Tuning a nanobody against a DUF1127 protein

The starting design is a 119-residue nanobody that sits against a largely helical surface of a DUF1127 domain-containing protein from Rhodobacterales. Every structure and binding effect described here is computed, and none has been measured.

Target sequence: MTYANDIRSAAPASSASFGGLFKSLAERFARYKVYRETVLELSGLTDRDLADLGMSRASINAVAYEAAYGK

Starting nanobody: QVQLQESGGGLVQAGGSLRLSCAASGTILSDRLTGWYRQAPGKQREWVAGILRSGVTLYADFVKGRFTISRDNAKNTVFLQMNSLKPEDTAVYYCNRVPRIDEGEPDPWGKGTQVTVSS

Predicted starting complex, target first:
Amino acid sequence: MTYANDIRSAAPASSASFGGLFKSLAERFARYKVYRETVLELSGLTDRDLADLGMSRASINAVAYEAAYGK
Amino acid sequence: QVQLQESGGGLVQAGGSLRLSCAASGTILSDRLTGWYRQAPGKQREWVAGILRSGVTLYADFVKGRFTISRDNAKNTVFLQMNSLKPEDTAVYYCNRVPRIDEGEPDPWGKGTQVTVSS
Repeated sequence: MTYANDIRSAAPASSASFGGLFKSLAERFARYKVYRETVLELSGLTDRDLADLGMSRASINAVAYEAAYGK
Repeated sequence: QVQLQESGGGLVQAGGSLRLSCAASGTILSDRLTGWYRQAPGKQREWVAGILRSGVTLYADFVKGRFTISRDNAKNTVFLQMNSLKPEDTAVYYCNRVPRIDEGEPDPWGKGTQVTVSS
């Protein structure tokens, strides 16, 4: 993906908006960052504290996914 | 040294709203998961809502969109907006930070704020 950047330089279609592409990529990055940060933060809790929050260590990824992506 | 002060409780009729506040001194709420908890008479304290360091919010299943946790980092304060209150929401509400594995000791609990929902 990253090694083909000269093929993906500049908007090849004049009707396409760079702003729209950058907003879409930025939104995807923002959601992934939320997911990753949530996983890291919850992983730093004890098993007891996770249970008090109604979850287990096995459920951390699912909870983080829902927080980041709305499921 | 660490002090947590809950406020904003009171008596409200079912269907009403209250906004709770949790002001902290001696610690920074925004650098950890901070949660709201509640304890009704004769019951164990239970988690209600939490806000992560990142700002992500988490809620217990029984909240079902009725409560909203938020944070004002400049004021070192966390809030719980409680809407559509029901009599079963009657409890003393507390805030606290959730310790990390490597921190050891939890912060002391504050005195809490009483919420009473009449039918």

Numbering is sequential along each chain and follows no antibody scheme. The nanobody's Leu33 in CDR1 and Arg53 in CDR2 make backbone hydrogen bonds to target Glu41. Also in CDR2, Leu52 rests on target Thr38 and Glu41, and Val56 on Ala67. Framework Trp47 meets target Leu53. In CDR3, Val98 lies against target Leu45 and Asp49, and Ile101 against Gly44, Leu45 and Thr46. Each variant mutates the best nanobody so far, called the template.

Problem: Val56 touches target Ala67, Val98 touches Leu45 and Asp49, and Ile101 shares a backbone hydrogen bond with Gly44. What do V56R, V98Y and I101Y do?

Solution: The variant is a poorer predicted binder and cannot be placed reliably on the target. The larger side chains may not fit.

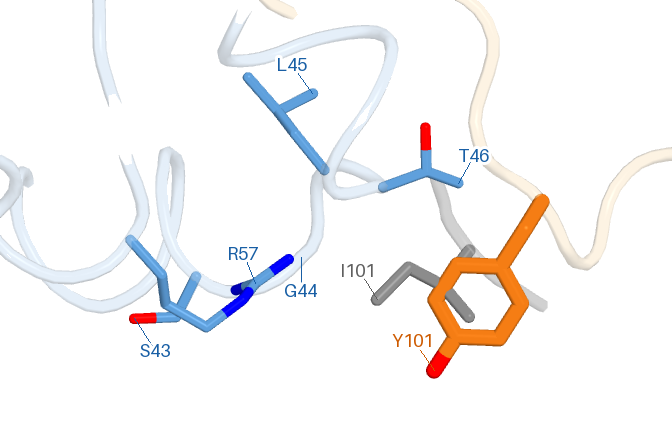
I101Y near target Gly44, Leu45 and Thr46, with the old side chain gray, the new one orange and target residues blue. Here and below, any dashes link polar atoms that lie close in one sampled model; the text counts only contacts that most of the models share.

Problem: Leu52 rests on target Thr38 and Glu41. How does L52Q fare?

Solution: It is computed to be unfavorable, and the binding mode becomes uncertain. A polar amide probably covers the carbon atoms of these target residues less well than leucine.

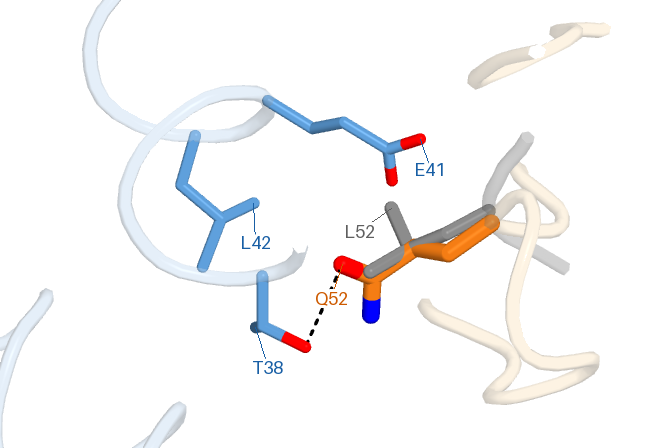
L52Q beside target Thr38, Glu41 and Leu42.

Problem: Val56 meets target Ala67. In CDR3, Pro99 grazes target Leu45 and Asp49, Ile101 lies along Gly44 to Thr46, and Asp102 has no lasting contact. What follows from V56T, P99S, I101G and D102P?

Solution: The variant is a better predicted binder and becomes the template. Ser99 hydrogen-bonds to target Asp49, Thr56 and Gly101 make only light contact, and Pro102 stays free. Arg53 settles against target Glu41, while Leu33 loses its bond there. Pairing a hydroxyl with a carboxylate plausibly helps, though no mutation can be credited alone.

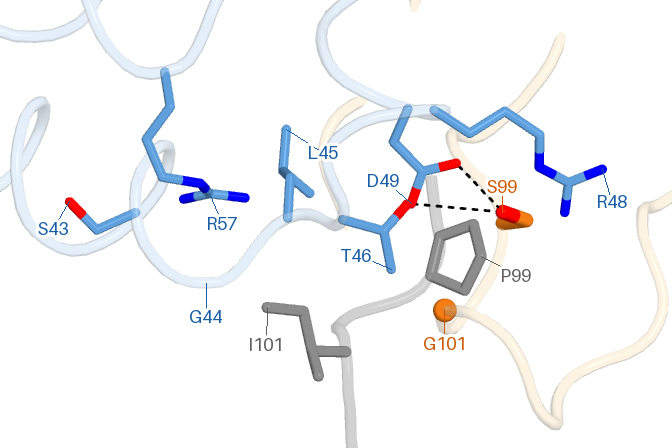
I101G and P99S near target Gly44, Thr46 and Asp49.

Problem: Leu33 grazes target Glu41 and nearby leucines, Leu52 covers Thr38 and Glu41, CDR2's Leu58 meets Val63, and Ser99 bonds to Asp49. What about L33I, L52E, L58I and S99T?

Solution: This variant is less likely to bind, by the model. Ile33 presses on target Glu41 and Leu45, Glu52 hydrogen-bonds to Thr38, and Ile58 keeps Val63, but Thr99 only brushes Asp49. The lost bond and an acid near target Glu41 may outweigh the added packing.

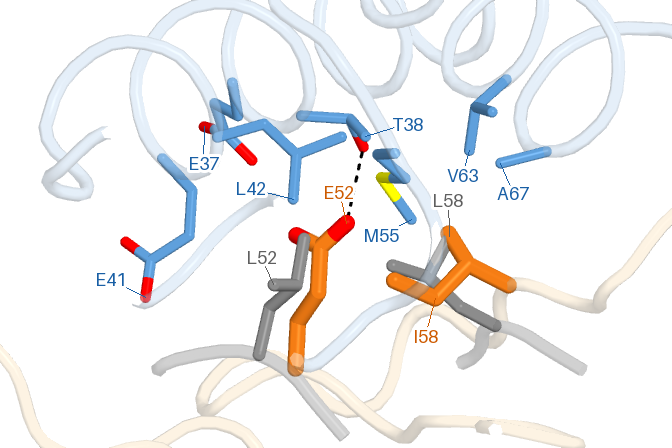
L58I and L52E near target Thr38, Glu41 and Val63.

Problem: Arg53 holds target Glu41, Leu58 meets Val63, Ser99 bonds to Asp49, and Pro102 is free. How do R53P, L58F, S99P and P102L fare?

Solution: The result is a far poorer predicted binder with no dependable placement. The new prolines cannot donate hydrogen bonds, which may matter beside the target's acids.

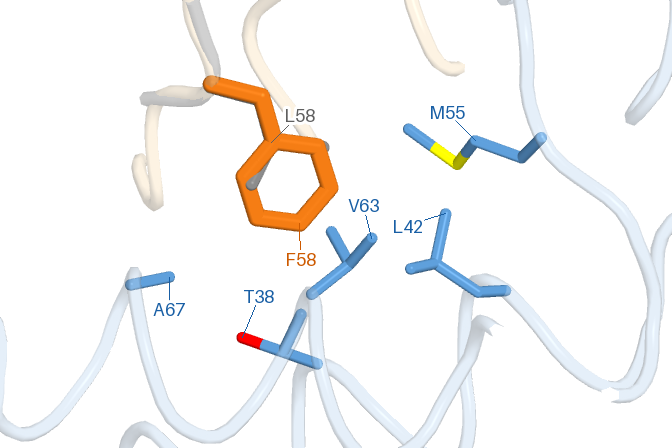
L58F, laid onto the template's pose, near target Leu42, Met55 and Val63.

Problem: In CDR2, Ser54 makes a backbone hydrogen bond to target Glu41. What does S54P do?

Solution: The mutation is computed to be unfavorable. Pro54 leans on target Glu37 and Thr56 gains a hydrogen bond to Thr38, but the bond from position 54 disappears, probably because proline has no backbone NH.

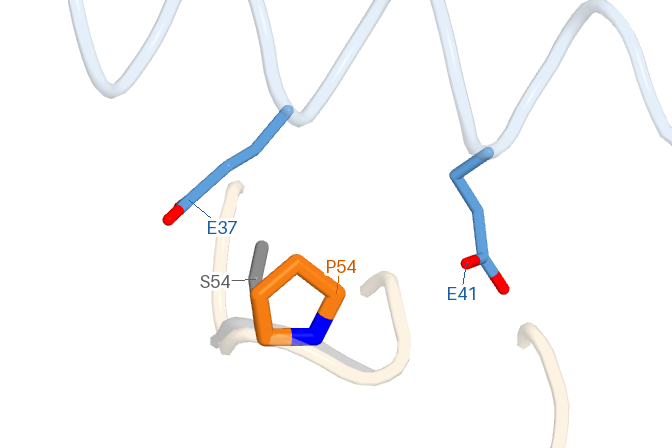
S54P beside target Glu37 and Glu41.

Problem: Arg53 and Ser54 bond to target Glu41, and Ser99 to Asp49. What comes of R53M, S54N and S99K?

Solution: By the model, binding is less likely. Met53 preserves the contacts with target Glu41, while Asn54 bonds to Glu37 instead. Lys99 gives up target Asp49 and lies near Arg48, where like charges probably repel.

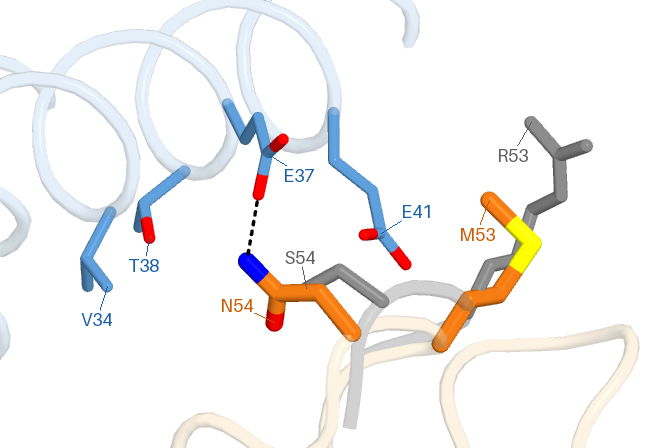
S54N and R53M near target Glu37, Thr38 and Glu41.

Problem: Leu33, Leu52 and Ser54 all touch target Glu41, and Gly101 grazes Thr46. What is the effect of L33N, L52T, S54R and G101N?

Solution: The set is computed to be strongly unfavorable, leaving no trustworthy complex. Making both leucines polar may remove needed hydrophobic contact.

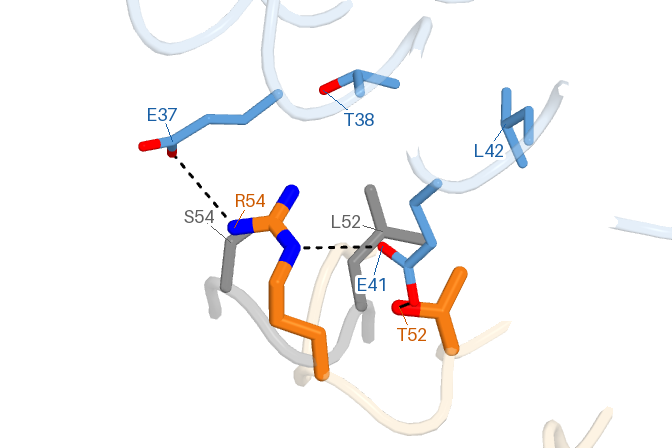
L52T and S54R near target Glu37, Thr38 and Glu41.

Problem: Leu33 lightly touches target Glu41, Leu42, Leu45 and Leu53, Arg53 holds Glu41, and Ser99 bonds to Asp49. How do L33V, R53Y and S99L fare?

Solution: They give a far poorer predicted binder. Val33 and Val98 gain packing with target Leu53, but Tyr53 keeps only the backbone bond to Glu41, and Leu99 merely skims Asp49. Extra hydrophobic contact apparently cannot replace the hold on these acids.

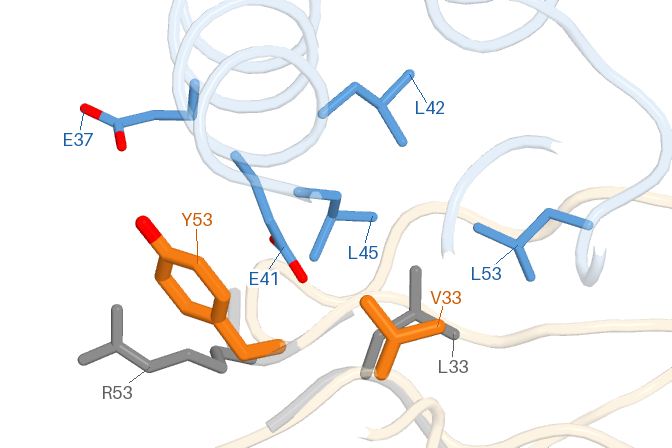
L33V and R53Y near target Glu41, Leu45 and Leu53.

Problem: Leu52 covers target Thr38 and Glu41. What happens with L52N?

Solution: The variant is far less likely to bind, by the model, and its position is unresolved. Asparagine resembles leucine in shape, so its polarity is the likely cause.

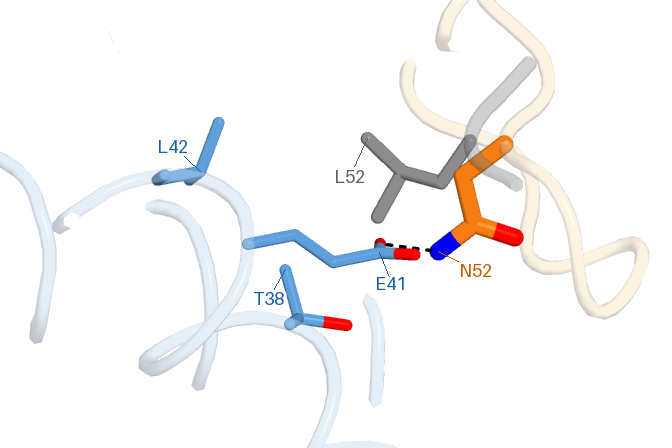
L52N beside target Thr38, Glu41 and Leu42.

Problem: Arg100 in CDR3 has no lasting target contact. What does R100G do?

Solution: It is computed to be favorable and is carried forward. Gly100 brushes target Asp49, Ser99 adds a backbone hydrogen bond to that acid, and Val98 reaches target Leu53. Glycine's flexibility may let the loop settle closer.

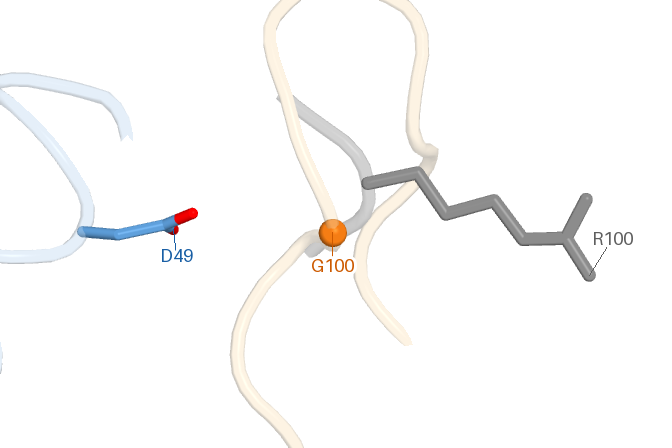
R100G near target Asp49.

Problem: Ser54 bonds to target Glu41 and Ser99 to Asp49, while Leu58 now meets Leu42 and Val63, and Pro102 meets Thr46. What about S54K, L58V, S99Y and P102Q?

Solution: This is a far poorer predicted binder, despite a salt bridge from Lys54 to target Glu37 and a backbone bond from Gly100 to Asp49. Val58 loses target Leu42, Tyr99 the bonds to Asp49, and Gln102 the contact with Thr46. Those losses probably dominate.

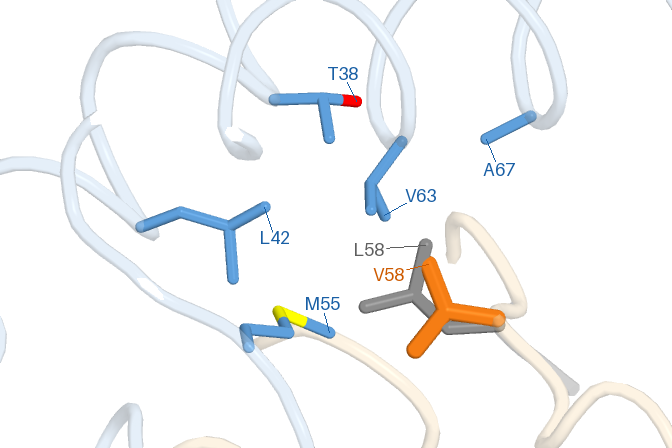
L58V near target Leu42, Met55 and Val63.

Problem: Leu33 rests on target Leu53, Leu52 and Arg53 touch Glu41, and Ser99 bonds to Asp49. What follows from L33T, L52N, R53W and S99D?

Solution: Binding is far less likely, by the model, and no reliable arrangement emerges. L52N was already damaging alone, and Asp99 may also repel target Asp49.

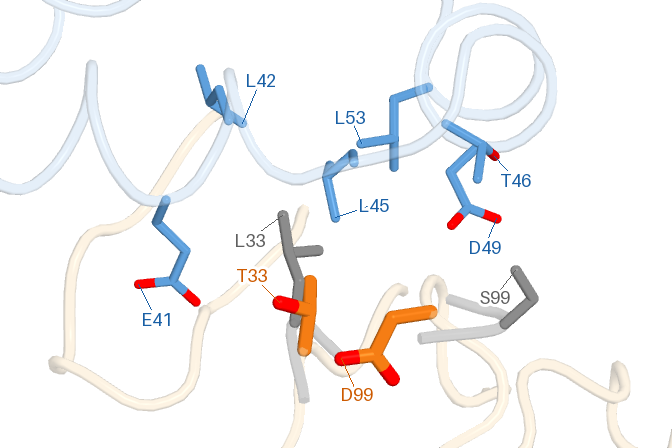
S99D and L33T, laid onto the template's pose, near target Leu45, Asp49 and Leu53.

Problem: Thr56 grazes target Val34, Thr38 and Ala67, Ser99 bonds to Asp49, and Gly101 skims Thr46 and Asp49. What if T56V, S99P and G101I restore the starting residues?

Solution: The reversal is computed to be strongly unfavorable. Val56 meets target Val34 and Ile101 covers Gly44 and Thr46, but Pro99 loses the bonds to Asp49 and Pro102 leaves Thr46. The lost contacts seem worth more than the regained packing.

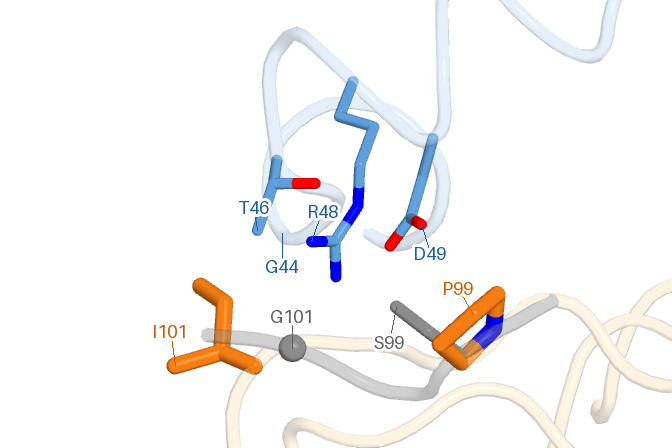
G101I and S99P near target Gly44, Thr46 and Asp49.

Problem: Arg53 and Ser54 bond to target Glu41, and Leu58 sits against Leu42 and Val63. How do R53G, S54T and L58F fare?

Solution: The variant is a far poorer predicted binder with an uncertain placement. Glycine removes the side chain that lay on target Glu41, and phenylalanine may crowd the space leucine filled.

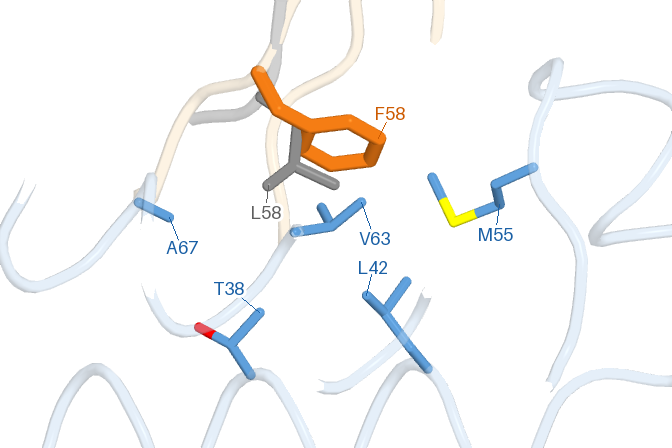
L58F near target Leu42, Met55 and Val63.

Problem: Ile28 in CDR1 and Glu103 and Gly104 in CDR3 have no lasting target contacts. What do I28D, E103D and G104E do?

Solution: The variant is more likely to bind, by the model, and becomes the template. None of the new residues engages the target steadily, and Val98 loses its packing with target Leu53. The contacts do not explain the gain.

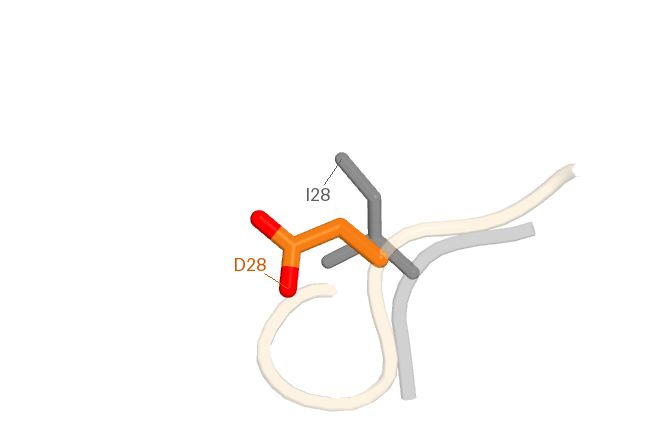
I28D, with no target residue close enough to be drawn.

Problem: Leu33 meets target Leu53, Thr56 grazes Val34, Thr38 and Ala67, Ser99 bonds to Asp49, and Pro102 rests on Thr46. What comes of L33M, T56V, S99P and P102D?

Solution: Together they are computed to be strongly unfavorable. Met33 keeps target Leu53 and Val56 leans on Val34, but Pro99 forms no bond to Asp49 and Asp102 leaves Thr46. A loosened CDR3 is again the likely cause.

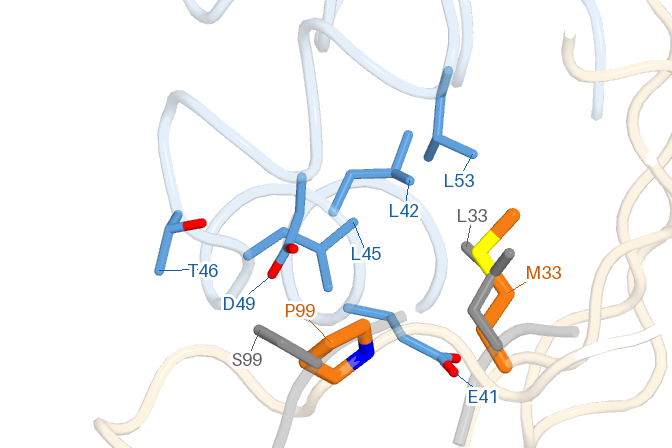
L33M and S99P near target Leu45, Asp49 and Leu53.

Problem: Leu52 covers target Thr38 and Glu41, Ser54 now only grazes Glu37 and Glu41, Leu58 meets Leu42 and Val63, and Pro102 meets Thr46. What about L52V, S54Y, L58R and P102R?

Solution: The result is a far poorer predicted binder without a credible binding mode. Arg58 would bring charge into a hydrophobic patch, one of several possible causes.

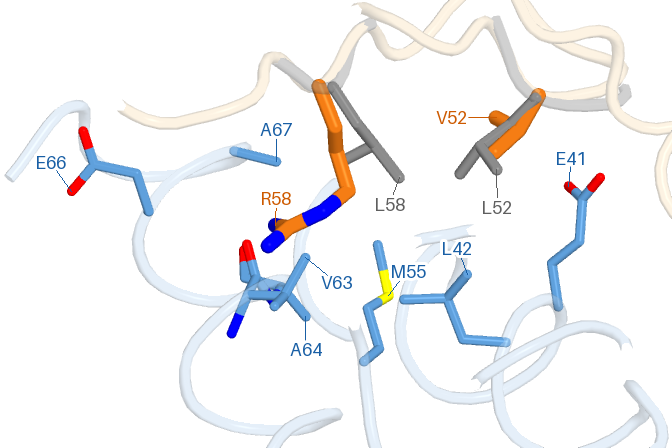
L58R and L52V, laid onto the template's pose, near target Glu41, Leu42 and Val63.

Problem: Leu52 covers target Thr38 and Glu41, Leu58 meets Leu42 and Val63, Thr56 brushes Val34, Thr38 and Ala67, and Gly101 skims Thr46. How do L52Y, T56D, L58V and G101D fare?

Solution: By the model, this variant is far less likely to bind, and its placement is unclear. Resizing both leucines may spoil the fit, and the new acids may be repelled by the acidic site.

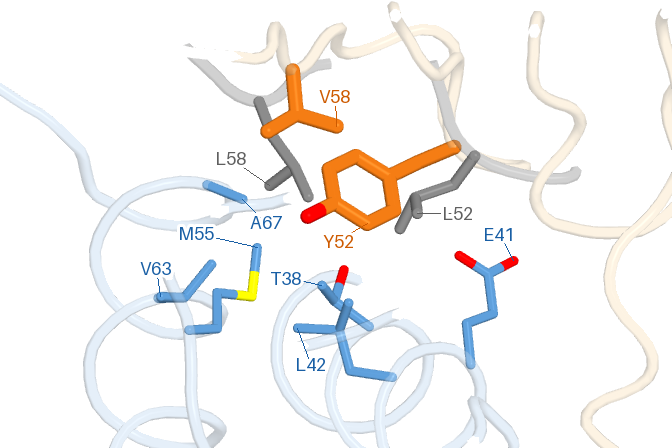
L52Y and L58V near target Thr38, Leu42 and Val63.

The best design carries I28D, V56T, P99S, R100G, I101G, D102P, E103D and G104E. It is a far better predicted binder than the start, with moderate confidence in its modelled interface.

Final nanobody: QVQLQESGGGLVQAGGSLRLSCAASGTDLSDRLTGWYRQAPGKQREWVAGILRSGTTLYADFVKGRFTISRDNAKNTVFLQMNSLKPEDTAVYYCNRVSGGPDEEPDPWGKGTQVTVSS

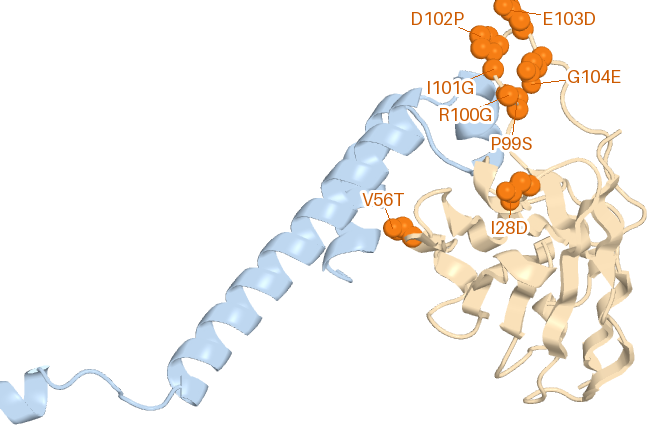
The final complex, with the target pale blue, the nanobody pale orange and side chains that differ from the start as orange spheres.

The predictions favor a binder that combines hydrophobic packing with hydrogen bonds to the target's acids. The nanobody's Leu33 and Trp47 cover target Leu53, with Trp47 also reaching Met55. Leu52 lies on target Thr38 and Glu41, Leu58 on Leu42 and Val63, Val98 on Leu45 and Asp49, and Pro102 on Thr46. Arg53 holds target Glu41 through a backbone bond, packing and a salt bridge, while the small Ser99 bonds to Asp49, apparently helped by glycine at position 100.

The predictions disfavor polar amides at nanobody position 52 and proline at 54, each tested alone. Combined mutations also argue, less directly, for keeping arginine at 53, a medium-sized hydrophobic leucine at 58 and serine at 99, where proline, bulk and charge are best avoided.